Researcher: The target is a DUF86 domain-containing protein from Planctomycetota, possibly just one domain of it, and the binder is a nanobody.

The target's sequence is MQPETRKFLYDVFQACEGLLEFTEGKNLADYKAELLLRSGVERQLMIIGEALSQAEKIDSNISNTISNIRQIVNLRNVIVHGYSTIENETIWGILQEHVPKLHEQVKILLGK

The starting nanobody is EVQLVESGGGLVQAGGSLRLSCVASGIDFDFYFQAWYRQPPGNERDWVATIGSKTPYLADSVKGRFTVSRDNAKNTLYLQMNSLEPEDTATYYCWDIFNAIWGQGTLVTVSS

Folding the sequences together gives this model.
């Protein structure tokens, strides 16, 4: 694994740990009520998408472990694009189902 | 390429039921979050429901009347609409969140 690829994967790993920490002990009602939490989550998801995009450009083999990498990168574009506001419920569902999976996949790639 | 095709719309009396289908092609359903939106005549698209692999989320206006589900073997998303009201009259769209792709829509008309 190239050093630059490892750096970007580490950024993804740290963002995933942040998301897991931010949402610890929270439920959907908390997420909908807490602007600071939503803002922090959206920022981390954008960091994840950008870092994965950069890592894949350098080393396309990471897609063998992160099979939905293109879909995760596209999520960044959906979040950033202001014309169709993604629902809080949808982001919450993604946090519950996909962030833990991505966290484990990146741990494998980093040899953790 | 990803395509989404909605069907099952039509004219129904108030209090009636319809089941909408959204058939996906060109995707692996395991990694997708999908949603139903609706656009009443002359209005903006409104969120109706979102589902990932596990938990469905529904808009407050349809809770208890609508259910969302999916059949991964058939690459099909469903919206079961019960106790329909004239205010449910709209074109219903399915949306794949990660691929940012909309279907063509299916018209539901609820007459009083």
């Amino acid at each position: 694994m190239q050093p630059e690829t490892r750096k970007f994967l580490y950024d993804v790993f740290q963002a995933c740990e942040g998301l897991l920490e931010f949402t610890e002990g929270k439920n959907l009602a908390d997420y909908k009520a807490e602007l600071l939490l939503r803002s922090g989550v959206e920022r981390q998801l954008m960091i994840i998408g950008e870092a994965l995009s950069q890592a894949e450009k350098i080393d396309s083999n990471i897609s063998n472990t992160i099979s939905n990498i293109r879909q995760i990168v596209n999520l960044r574009n959906v979040i950033v694009h202001g014309y169709s506001t993604i629902e809080n419920e949808t982001i919450w569902g993604i946090l519950q189902e996909h962030v833990p999976k991505l966290h484990e996949q990146v741990k494998i790639l980093l040899g953790k | 390429e990803v395509q989404l095709v909605e069907s099952g719309g039509g004219l129904v009396q108030a209090g009636g039921s319809l089941r909408l289908s959204c058939v996906a092609s060109g995707i692996d359903f395991d990694f997708y979050f999908q949603a139903w939106y609706r656009q009443p005549p002359g209005n903006e698209r409104d969120w109706v429901a979102t589902i990932g692999s596990k938990t469905p989320y529904l808009a407050d206006s349809v809770k208890g009347r609508f259910t969302v589900s999916r059949d991964n073997a058939k690459n099909t998303l469903y919206l079961q609409m019960n106790s329909l009201e004239p205010e449910d009259t709209a074109t219903y769209y399915c949306w794949d969140i990660f691929n940012a792709i909309w279907g063509q829509g299916t018209l539901v008309t609820v007459s009083s």

Where is the site?

Modeller: It is mostly helical, running through target Gln71 to Val78 and Glu89 to His98, with Leu28 and nearby loop residues alongside. All three nanobody CDR loops and some framework reach it. Numbering is sequential along each chain, with no antibody scheme. Every structure and binding effect here is computed, not measured.

Researcher: Each step edits the baseline, the best design so far. What does N99Y do in CDR3?

Modeller: Predicted binding is about the same, so the baseline stays. Binder Asn99 only grazes target Gln71 and Asn74, whereas tyrosine lies against Gln71 and hydrogen-bonds to it. Binder Ile97 also trades target Thr90 for Leu75, Ile86 and Ile94. The new contacts bring no net gain.

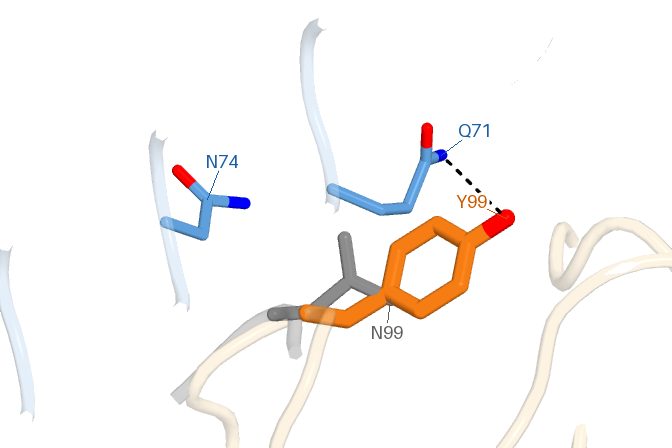
N99Y near target Gln71 and Asn74, with the old side chain gray, the new one orange and target residues blue. These views use one predicted model apiece and draw its polar contacts as dashes; the discussion ignores those that don't recur across predictions.

Researcher: And F98M, next door?

Modeller: It scores level with the baseline and is not kept. Binder Phe98 rests against target Gln71, Leu75, Ile94 and His98, and its backbone hydrogen-bonds to Asn74. Methionine keeps all but Leu75, though some CDR2 contacts with target Glu97 lapse. A flexible hydrophobic chain seems an adequate substitute for the ring.

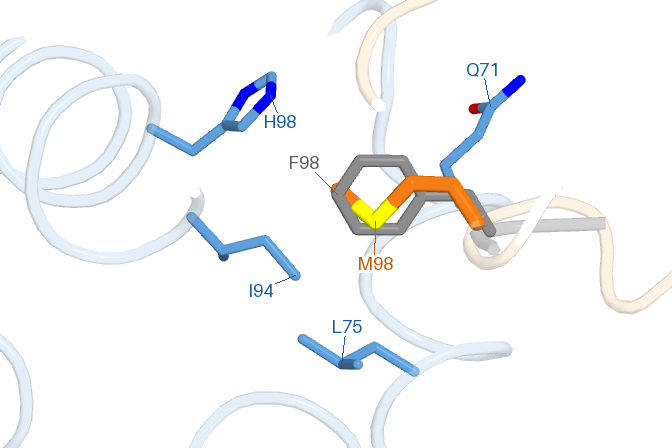
F98M with target Gln71, Leu75, Ile94 and His98.

Researcher: What about S53G in CDR2?

Modeller: Predicted binding is weaker. Binder Ser53 hydrogen-bonds to target Glu97 through both side chain and backbone. Glycine retains only the backbone bond, and binder Lys54 and Thr55 lose their hold on Glu97 too. Glycine's flexibility may loosen the whole turn.

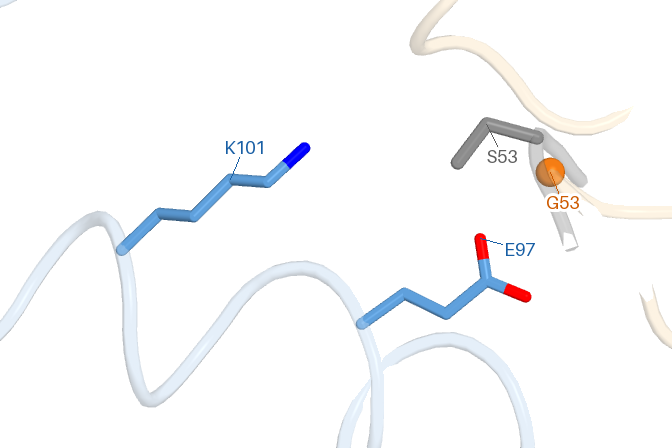
S53G beside target Glu97 and Lys101.

Researcher: How does Y57L fare?

Modeller: It is predicted to bind far worse. Binder Tyr57, in CDR2, spreads across target Leu28, Glu89, Trp92 and Gly93, while the leucine variant has no reliable placement on the target. Leucine is hydrophobic too, but probably lacks the reach and flat face to cover that patch.

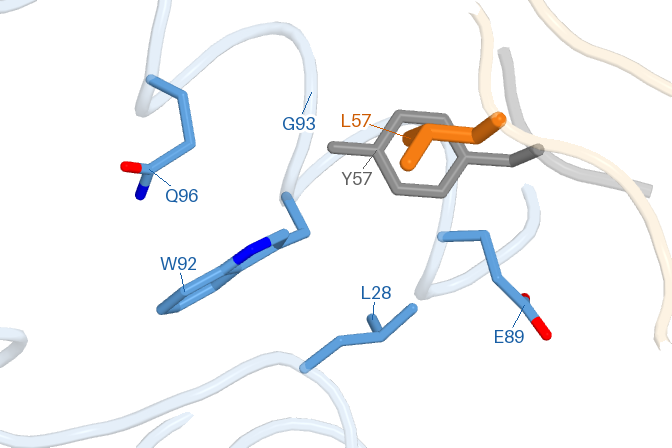
Y57L with target Leu28, Glu89, Trp92, Gly93 and Gln96.

Researcher: Back in CDR3, what happens with I97Q?

Modeller: This scores below the baseline. Binder Ile97 sits against target Thr90, and glutamine touches Ile94 instead. Binder Trp95 loses target Val78, and binder Phe98 loses target His98. A longer, polar side chain seems poorly suited to these largely hydrophobic surroundings.

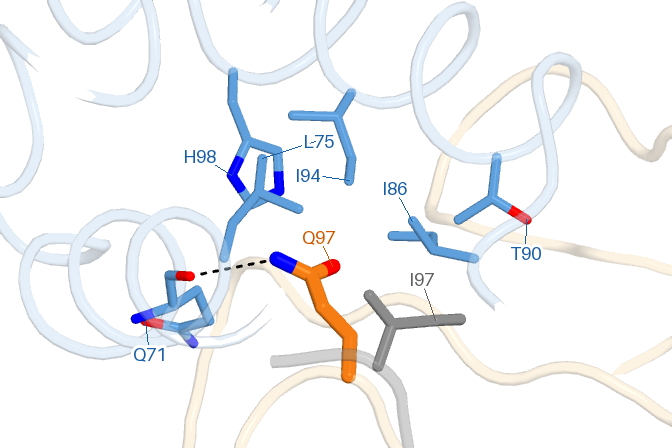
I97Q among target Gln71, Leu75, Ile86, Thr90, Ile94 and His98.

Researcher: What does G52R do in CDR2?

Modeller: Predicted binding is much weaker. Binder Gly52 only brushes target Glu97, and with arginine the complex cannot be modelled with confidence. A positive charge might seem to suit a nearby glutamate, but there is probably no room for the side chain.

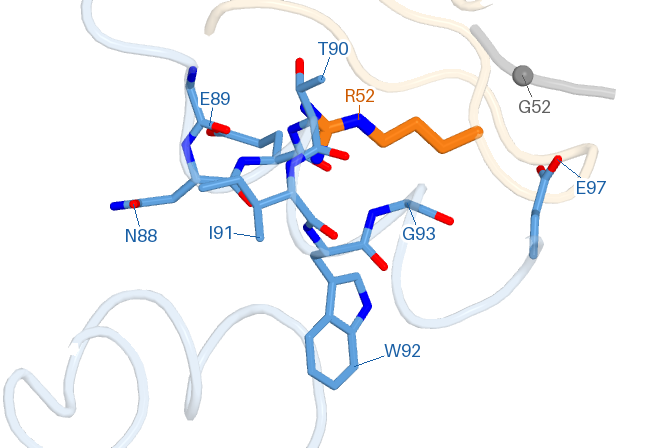
G52R laid onto the earlier design's pose, with target Glu87 through Gly93 and Glu97.

Researcher: And arginine one position along, S53R?

Modeller: There is no appreciable change in predicted binding, so serine stays. Arginine gives up the side-chain hydrogen bond to target Glu97 but preserves the backbone one, and its neighbours keep their contacts. The hydroxyl therefore looks dispensable, which suggests that glycine's cost here comes from the turn's shape or mobility.

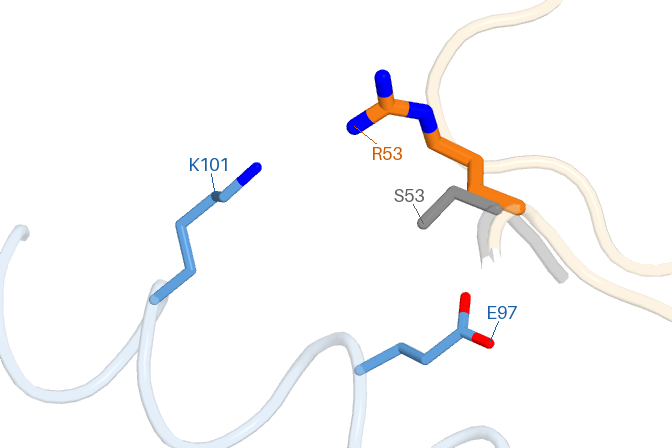
S53R beside target Glu97 and Lys101.

Researcher: In CDR1, what comes of F31G?

Modeller: The design is predicted to bind better and becomes the baseline. Binder Phe31 leans on target Asn68. With the ring gone, the backbone of Gly31 hydrogen-bonds to target His98, and binder Tyr32 takes over the Asn68 contact. The gain comes despite the Ser53 side chain and Thr55 backbone losing their bonds to target Glu97. Glycine plausibly lets CDR1 settle closer to the helix.

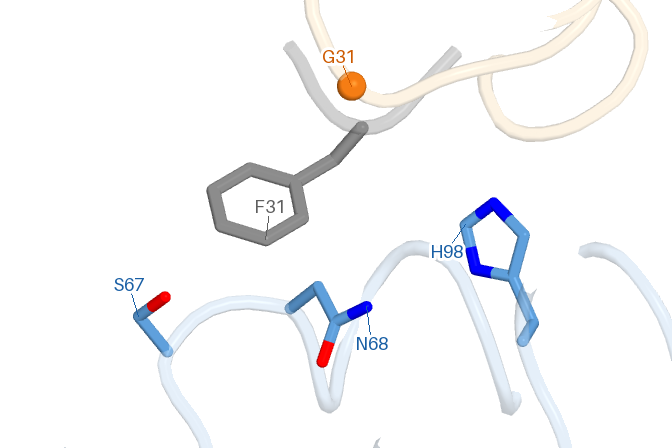
F31G with target Ser67, Asn68 and His98.

Researcher: With Gly31 carried forward, what about T50H in CDR2?

Modeller: It scores far below the new baseline. Binder Thr50 both nestles against target Thr90 and hydrogen-bonds to it, while histidine yields no dependable pose. Histidine can form hydrogen bonds too, but its ring is probably too large for this close pairing.

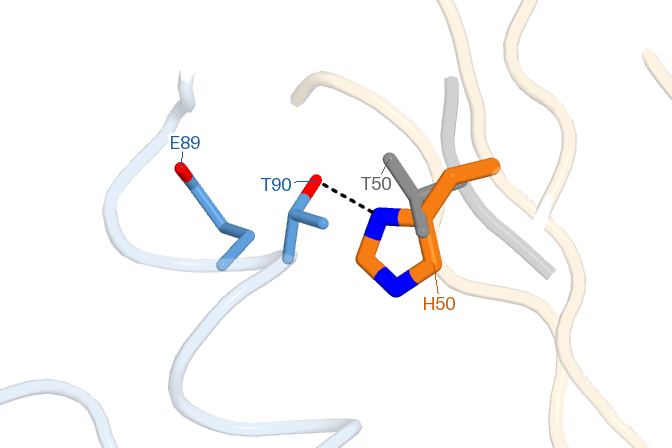
T50H facing target Glu89 and Thr90.

Researcher: What does F33W do in CDR1?

Modeller: Predicted binding is weaker. Binder Phe33 lies on target Gly93, Ile94, Glu97 and His98. Tryptophan keeps these and adds a hydrogen bond to His98, while binder Ser53 and Thr55 regain their bonds to Glu97. However, binder Gly31 loses His98, Tyr32 loses Asn68 and Trp95 loses Val78. The larger ring may gain its own bond by displacing other parts of the binder.

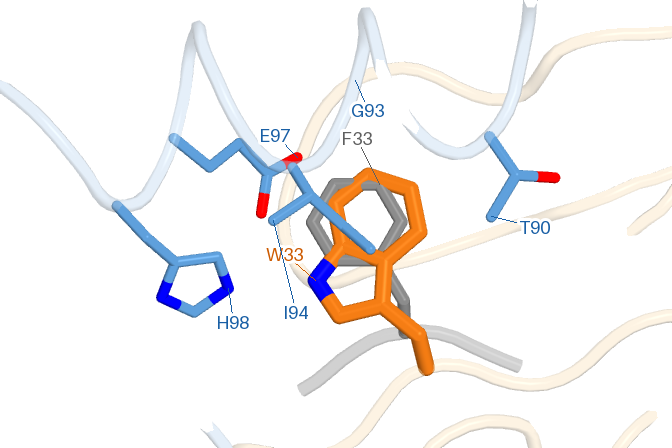
F33W against target Thr90, Gly93, Ile94, Glu97 and His98.

Researcher: How about G52L?

Modeller: That is predicted to bind much worse. Where glycine scarcely meets the target, leucine presses on Gly93 and Ile94, and the nanobody shifts. Binder Phe33 loses target Gly93, Tyr32 loses Asn68, and Gly31 swaps its bond from His98 to Gln71. New bonds from binder Thr55 to target Glu97 do not compensate. Leucine appears to compete for space that Phe33 uses.

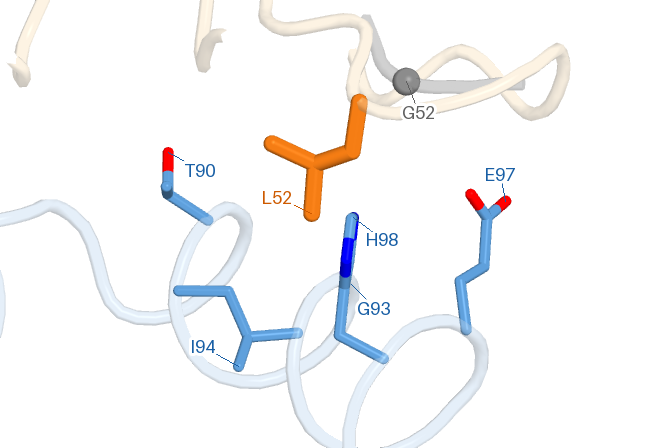
G52L with target Thr90, Gly93, Ile94, Glu97 and His98.

Researcher: What happens with G31H?

Modeller: It scores below the baseline. The Gly31 backbone bond to target His98 disappears, and histidine makes only glancing contact with His98 and Lys101. Binder Ser53 recovers its side-chain bond, but Tyr32 and Lys54 lose packing, and framework Tyr37 loses a hydrogen bond to the backbone of target Thr85. As with phenylalanine, a ring here seems to hinder the backbone's approach.

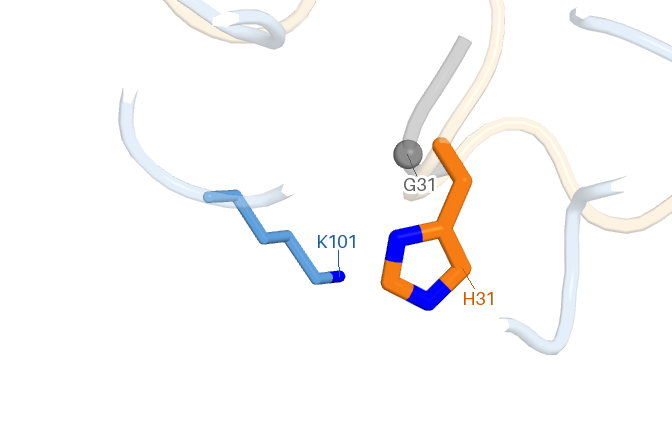
G31H near target Lys101.

Researcher: And Y57R?

Modeller: Predicted binding is far weaker. Of the patch that tyrosine covers, arginine keeps only target Glu89, abandoning Leu28, Trp92 and Gly93. Taken with leucine, this suggests that neither hydrophobicity nor a long charged chain can replace the broad aromatic face.

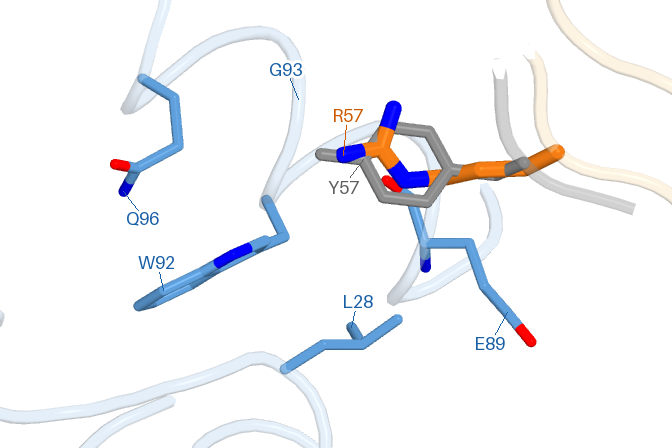
Y57R with target Leu28, Glu89, Trp92, Gly93 and Gln96.

Researcher: What does G52Y give?

Modeller: It falls far below the baseline in predicted binding. Glycine's light touch on target Glu97 gives way to a complex with no trustworthy pose. Crowding is again the likely cause, now from an aromatic ring.

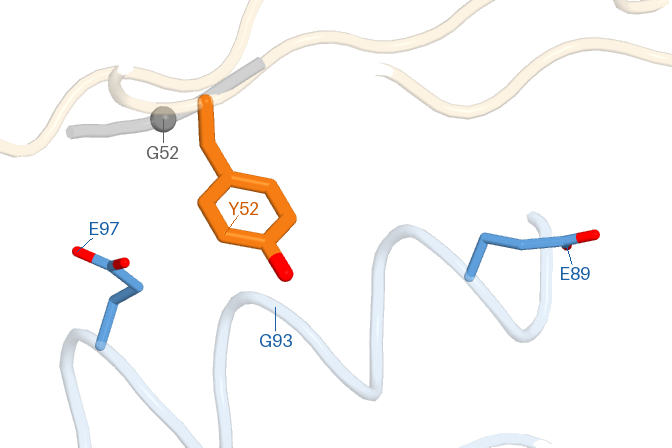
G52Y near target Glu89, Gly93 and Glu97.

Researcher: How does T50L compare?

Modeller: This variant is predicted to bind far worse, and its position on the target is uncertain. Leucine is bulkier than threonine and cannot hydrogen-bond to target Thr90 through its side chain. Together with histidine, it points to a need for something small and polar, though size and bonding cannot be separated here.

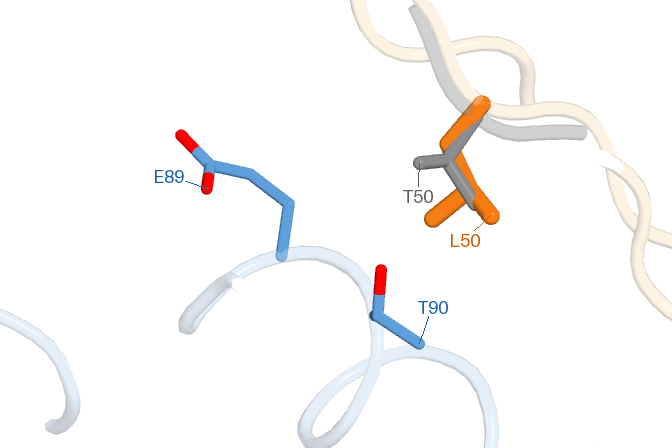
T50L facing target Glu89 and Thr90.

Researcher: What about G52P?

Modeller: Predicted binding is much weaker. Proline meets target Gly93, unlike glycine, but binder Tyr32, Lys54 and Trp95 lose their packing on Asn68, Glu97 and Val78 respectively. Even this compact residue is costly, so the position may need glycine's backbone freedom as well as its small size.

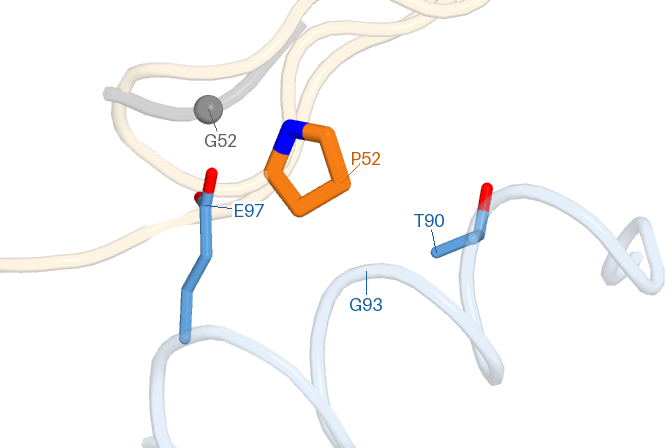
G52P with target Thr90, Gly93 and Glu97.

Researcher: And I97V in CDR3?

Modeller: It scores above the baseline and is carried forward. Valine keeps isoleucine's contact with target Thr90, and the binder's Gly31 backbone gains a hydrogen bond to target Gln71. Meanwhile, binder Tyr32 loses Asn68, Tyr37 loses Thr85 and Trp95 loses Val78, so the contacts alone do not explain the gain. Given the glutamine result, a short hydrophobic side chain may simply fit best.

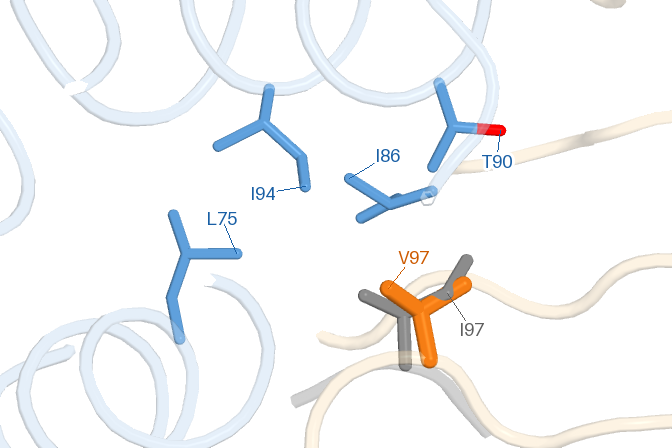
I97V among target Leu75, Ile86, Thr90 and Ile94.

Researcher: Which design is best overall?

Modeller: The one carrying F31G and I97V. It is predicted to bind far better than the starting nanobody, and its modelled interface is confident.

Its sequence is EVQLVESGGGLVQAGGSLRLSCVASGIDFDGYFQAWYRQPPGNERDWVATIGSKTPYLADSVKGRFTVSRDNAKNTLYLQMNSLEPEDTATYYCWDVFNAIWGQGTLVTVSS

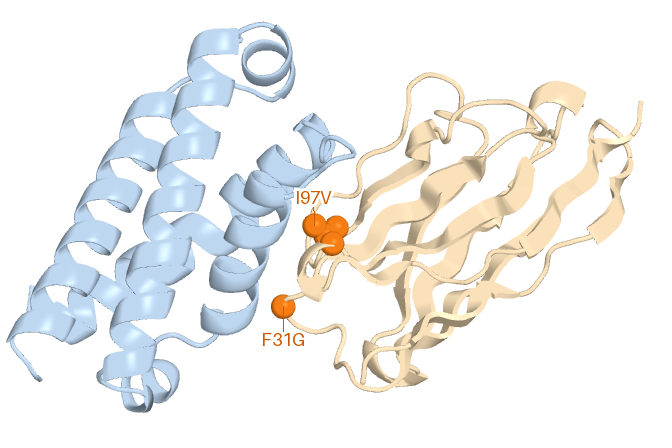
The whole final complex, with the target pale blue, the binder pale orange and the side chains that differ from the start as orange spheres.

Researcher: So what does this target want from a binder?

Modeller: The predictions favor a close fit along the helix from target Glu89 to His98. On the binder, that means a broad aromatic at 57 to cover target Leu28 and Trp92, a small hydrogen-bonding threonine at 50 opposite Thr90, and phenylalanine rather than tryptophan at 33, over Gly93 and Ile94. They favor glycine at 52, where every replacement tried is very costly, and at 31, where the backbone bonds to target Gln71 and His98.

In CDR3, they favor a short hydrophobic residue at 97 and accept phenylalanine or methionine at 98. Binder positions 53 and 54 hold target Glu97 through their backbones, with serine or arginine equally acceptable at 53. Binder Tyr32 on Gln71 and framework Trp47 on Glu87 and Glu89 also contribute contacts, though neither is varied.

The changes to avoid, on these predictions, are added bulk at 31, 33, 50 or 52, glycine at 53, loss of the ring at 57, and a long polar chain at 97. An extra contact is no guarantee of better predicted binding, and both improvements here come from making a side chain smaller.